# Side-chain swaps in a minibinder against a bacterial NIPSNAP domain-containing protein

Target, a bacterial NIPSNAP domain-containing protein: MSEEANVIQELRIYRFHPGQKKTFLKEFRKARLFMKKYGVTFVAAWENPDRDDEFIWMRSFADAKAREKAIEAYYGSPEWQKIVGRIRPTIRRREVRVMKELKVPARG

Starting binder: SLFERLMEFFSDVAESMDEGFKKLEGDDESKKEYEKLKKFYKKLKKDGKPDEKTVKEFYKKMIEFLNV

All structures and binding outcomes described here were computed, and none was measured in an assay.

## 1. L66K/N67F/V68L

At the binder's C-terminus, L66 grazed target Y75, W80 and V84, N67 hydrogen-bonded to R12, R59, Y75 and R94, and V68 nestled among Y14, F24, W80, I87, R88 and I91. The L66K/N67F/V68L candidate was predicted to bind worse. It could not be placed reliably on the target, suggesting that the tail's fit mattered.

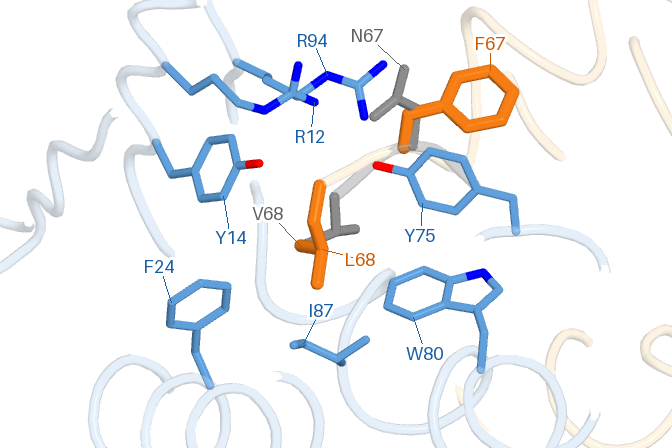
V68L and N67F near target R12, Y14, Y75 and W80, with old side chains gray, new ones orange and target residues blue. Only one of the repeated predictions is pictured each time, with dashes for its possible hydrogen bonds; the text goes by what most predictions agree on, which may be fewer bonds.

## 2. F21I/D28Q/L66V

Binder F21 rested on target P89, D28 lay against H17, and L66 made only glancing contacts. With F21I/D28Q/L66V, the binder was expected to hold less tightly. V66 settled against Y75 and V84, but I21 hardly reached P89 and Q28 left H17. Losing a ring against the proline may have contributed.

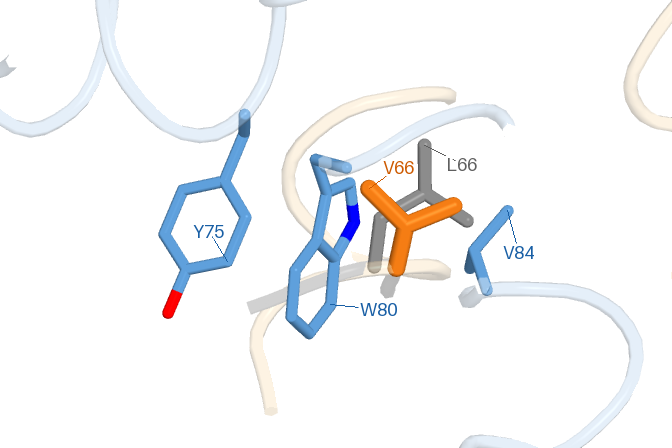
L66V beside target Y75, W80 and V84.

## 3. M17I/F21Y

In the first helix, M17 spanned target V84, R88 and P89, while F21 covered P89. Compared with the working design, M17I/F21Y produced tighter predicted binding and was carried forward. I17 touched only V84, and Y21 stayed on P89. These contacts did not explain the gain.

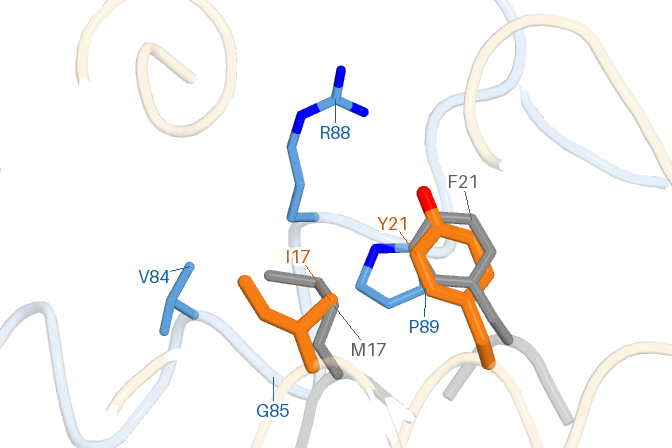
M17I and F21Y facing target V84, G85, R88 and P89.

## 4. S30A/L66F

Binder S30 hydrogen-bonded to target R88 and the I91 backbone and touched R92; L66 skimmed Y75, W80 and V84. S30A/L66F greatly weakened the computed affinity. F66 met V84, but A30 lacked the bonding hydroxyl, and binder E33 lost its salt bridge to R94. The missing polar links were a plausible cause.

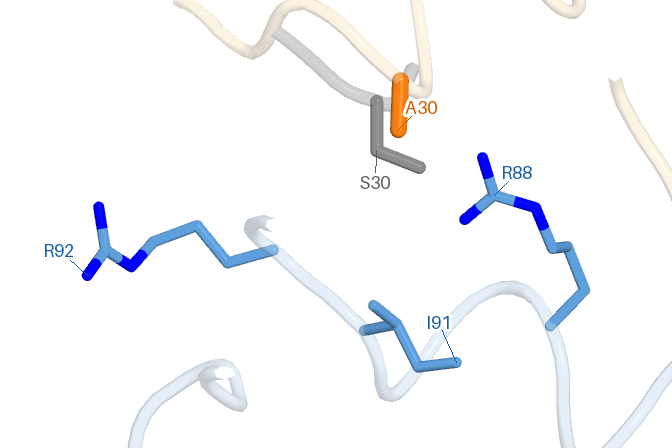
S30A near target R88, I91 and R92.

## 5. E8T/F9Y/I17A

Binder E8 had no lasting partner, F9 lay against target G76 and Q81, and I17 touched V84. For the E8T/F9Y/I17A variant, the modelled interface bound better, and it became the working design.

T8 remained unengaged, while Y9 added a hydrogen bond to the Y75 backbone. A17 formed a backbone-to-backbone hydrogen bond with G85, and binder S16 also met G85. Alanine probably let the helix approach this glycine closely, although no swap was tested alone.

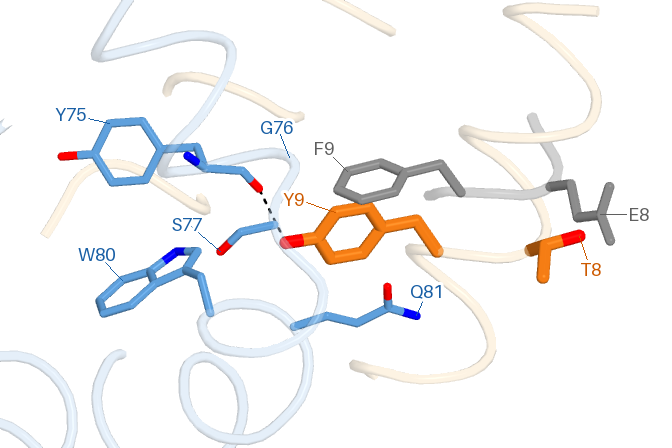
F9Y and E8T near target Y75, G76, W80 and Q81.

## 6. D12N

Binder D12 hydrogen-bonded to target Q81. With D12N, the binder was predicted to grip less tightly. N12 kept that bond, but the bonds from Y9 and V68 to Y75 and from A17 to G85 disappeared. Exchanging the carboxylate for a neutral amide may have shifted how the binder sat.

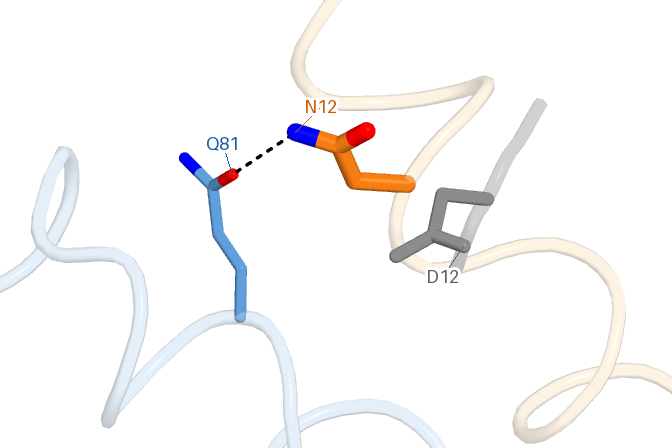
D12N opposite target Q81.

## 7. A17N/S30L/V68E

Binder A17 lay against target G85, S30 now bonded to H17, and V68 sat among Y14, W80, I87, R88 and I91. Relative to the working design, A17N/S30L/V68E gave much looser predicted binding. No dependable arrangement emerged. A charged side chain in the largely hydrophobic pocket was one likely cost, alongside crowding at G85 and loss of the serine hydroxyl.

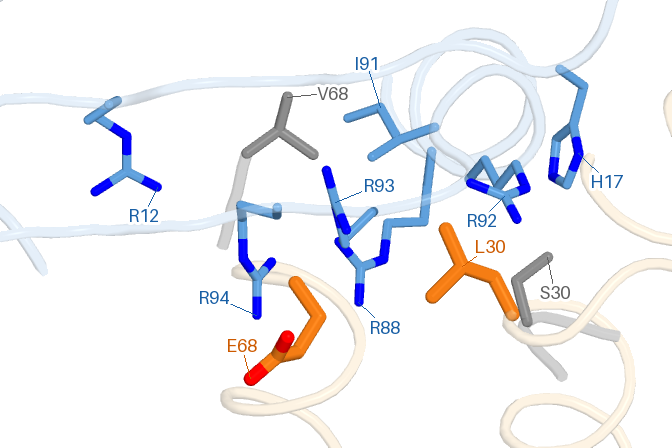
V68E and S30L, laid onto the earlier design's pose, near target R12, H17, R88, I91 and R94.

## 8. A17Q/Y21H/L24G

Binder A17, Y21 and L24 contacted target G85, P89 and H17, respectively. A17Q/Y21H/L24G sharply lowered the expected affinity. Q17 reached P89 instead of G85, and neither H21 nor G24 held a partner. The candidate apparently gave up much of the close fit along this edge.

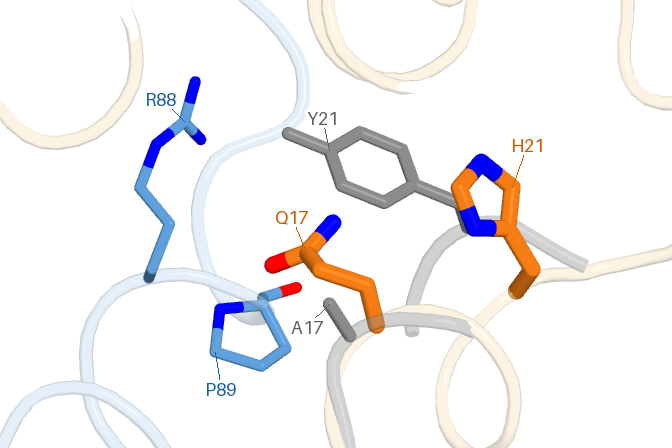
A17Q and Y21H near target R88 and P89, with the old binder laid onto the new pose.

## 9. L66M/N67Q

Binder L66 touched target Y75 and V84 and bonded to W80 through its backbone; N67 bonded to R12, Y75 and R94. The L66M/N67Q candidate was predicted to bind about as well, and was not retained. M66 reproduced the leucine's contacts, while Q67 lay against Y75 and bonded to R12, R59 and R94. Similar chemistry seemed to serve similarly.

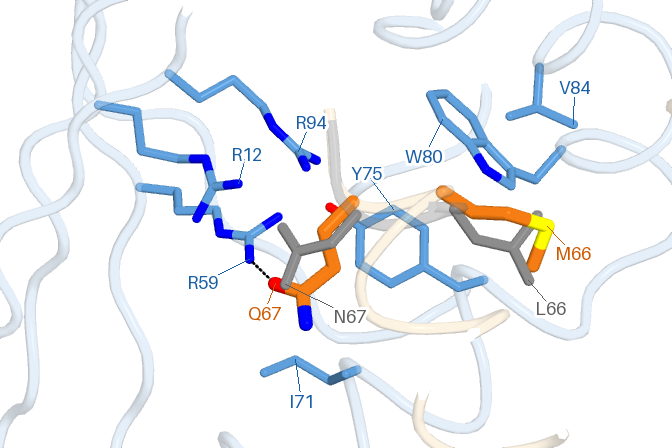
N67Q and L66M among target R12, R59, Y75, W80, V84 and R94.

## 10. L24V

Binder L24, in a loop, leaned on target H17. With L24V, the binder was computed to hold more tightly, and the swap was kept. V24 still touched H17, while binder V13 gained contact with Q81 and the N67 backbone bonded to R88. The shorter side chain may have let the whole binder settle better.

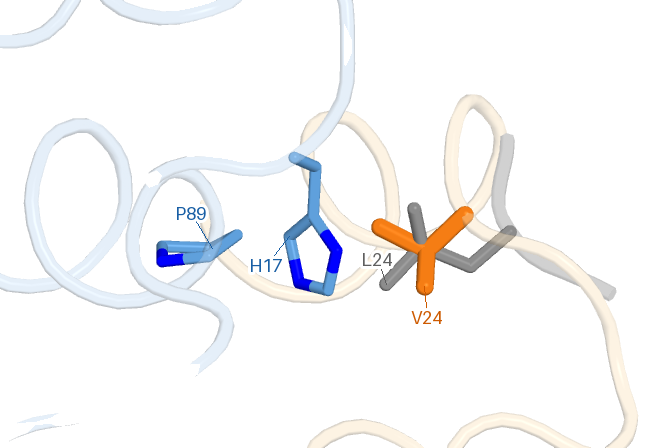
L24V near target H17 and P89.

## 11. T8A/D28N/F65H

Binder T8 brushed target Q81, D28 brushed H17 and R92, and F65 lay against R88, bonding to it through the backbone. Against the working design, T8A/D28N/F65H produced roughly equivalent predicted binding and was set aside. A8 and N28 contributed little contact. H65 preserved both interactions with R88, suggesting that another flat ring could serve.

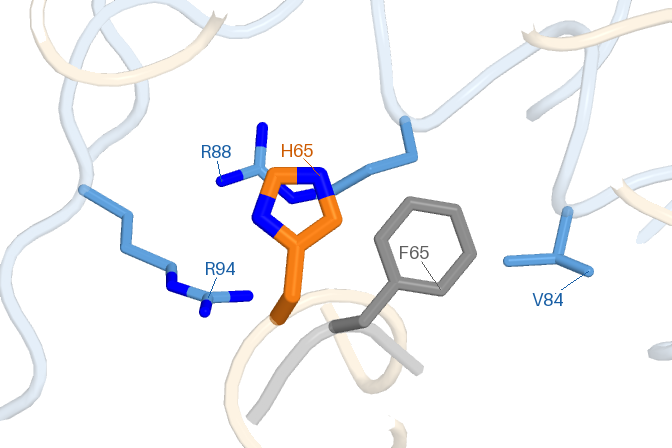
F65H beside target V84, R88 and R94.

## 12. V13I/A17L/Y21F

Binder V13 touched target Q81 and V84, A17 bonded to G85, and Y21 covered P89. V13I/A17L/Y21F weakened the modelled affinity. I13 and F21 kept their partners, and L17 spread across V84, G85, R88 and P89. However, the G85 backbone bond and the D12 bond to Q81 vanished, perhaps because added bulk held the helix away.

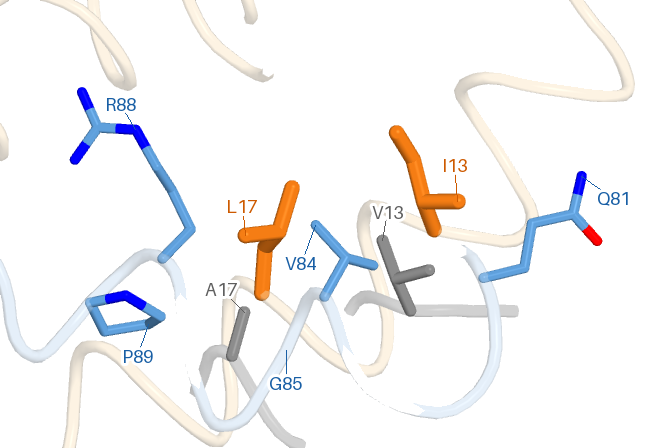
A17L and V13I along target Q81, V84, G85, R88 and P89.

## 13. S16D/S30Q

Binder S16 sat against target G85, and S30 bonded to H17. For the S16D/S30Q variant, the interface was predicted to bind worse. D16 formed a salt bridge with R86, and Q30 turned to R88 and R92. These gains apparently failed to offset the lost bonds from Y9 to Y75 and from D12 to Q81.

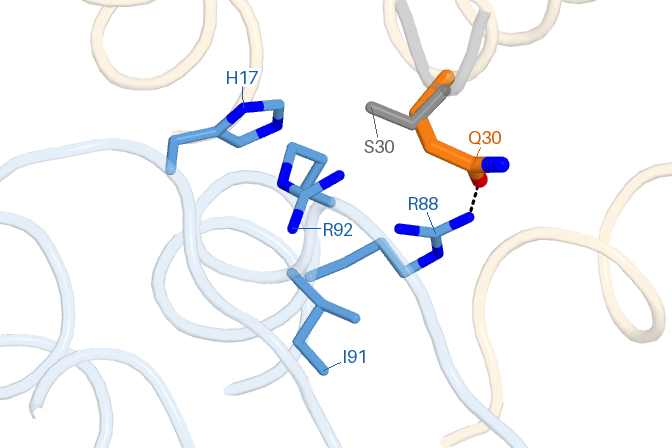
S30Q near target H17, R88, I91 and R92.

## 14. Y21A/S30D

Binder Y21 rested on target P89, and S30 bonded to H17. With Y21A/S30D, the binder was expected to hold far less tightly. Its position on the target became uncertain. Removing the ring and replacing serine with a charged group could each have been responsible.

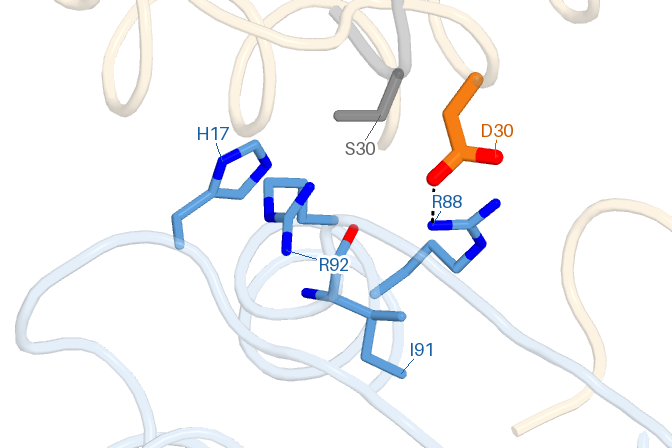
S30D near target H17, R88, I91 and R92.

## 15. A17V/K23E/N67S

Binder A17 bonded to target G85, K23 grazed Q20, and the N67 side chain bonded to R12 and Y75. Compared with the working design, A17V/K23E/N67S gave looser computed binding. E23 remained peripheral, V17 touched G85 without the backbone bond, and S67 lost the asparagine's side-chain bonds. Valine was perhaps already too bulky for the close approach to G85.

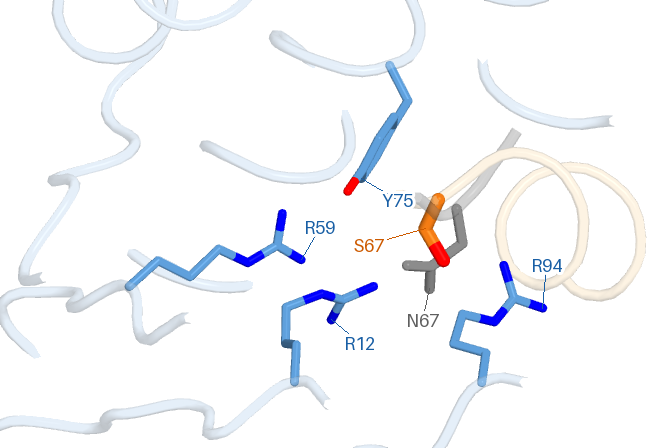
N67S among target R12, R59, Y75 and R94.

## 16. L66M/N67Y

Binder L66 contacted target Y75, W80 and V84, while N67 bonded to R12, Y75, R88 and R94. L66M/N67Y left predicted affinity about as it was, and the working design stood. M66 kept its backbone bond to W80; Y67 lay against I71 and Y75 and kept the backbone bond to R94. Ring contact may have compensated for lost hydrogen bonds.

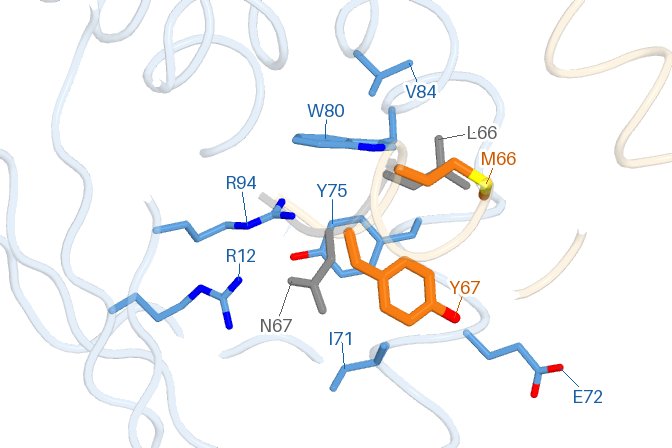
N67Y and L66M near target R12, I71, Y75, W80, V84 and R94.

## 17. F3Y/K32I/L66F

Binder F3 and K32 had no persistent target contacts, whereas L66 touched Y75 and V84 and bonded to W80. The F3Y/K32I/L66F candidate was predicted to bind better and was adopted.

Y3 and I32 stayed off the target. F66 lay against V84 and R88, and the V68 backbone gained bonds to R12 and Y14. The ring may have reseated the tail, but the other swaps could have acted indirectly. L66F had also appeared in a much poorer candidate alongside S30A, so its own effect remained uncertain.

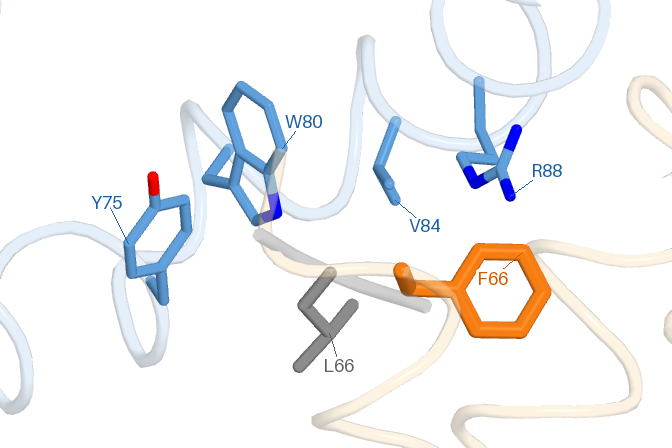
L66F near target Y75, W80, V84 and R88.

## What the predictions favored

The best design overall carried F3Y/E8T/F9Y/M17A/F21Y/L24V/K32I/L66F. It had a confidently modelled interface and was predicted to bind far better than the starting binder.

Final binder: SLYERLMTYFSDVAESADEGYKKVEGDDESKIEYEKLKKFYKKLKKDGKPDEKTVKEFYKKMIEFFNV

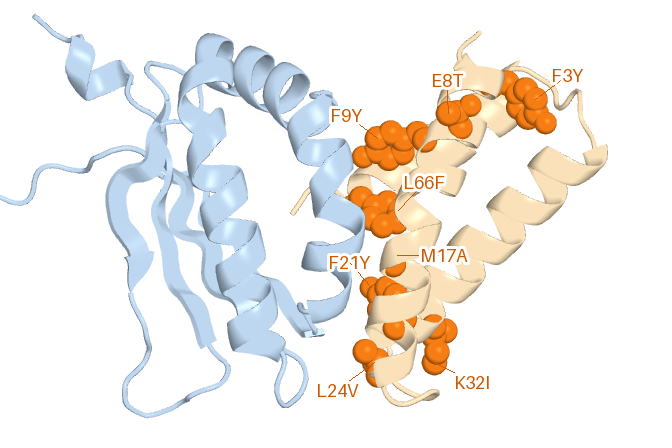
The final complex, with the target pale blue, the binder pale orange and side chains that differ from the start as orange spheres.

Along the binder's first helix, the predictions favored an aromatic residue at 9 and aspartate at 12 against target Q81, valine at 13 against V84, small residues at 16 and 17 against G85, and a six-membered ring at 21 over P89. Beside target H17, they favored valine at binder position 24 and serine at 30. Only the preferences for D12 and V24 came from isolated swaps.

At the C-terminus, they favored a ring at 65 against target R88, a hydrophobic residue at 66 against V84, and valine at 68 in the pocket formed by W80, R88 and I91, with the tail's backbone bonding to R12, Y14, Y75 and R94. Position 67 accommodated asparagine, glutamine or tyrosine against Y75.

The predictions argued against neutralizing D12, enlarging A17, removing the ring at 21, or replacing S30 or V68. Extra contacts or a new salt bridge brought no predicted gain in candidates that also lost the first helix's hydrogen bonds to the target.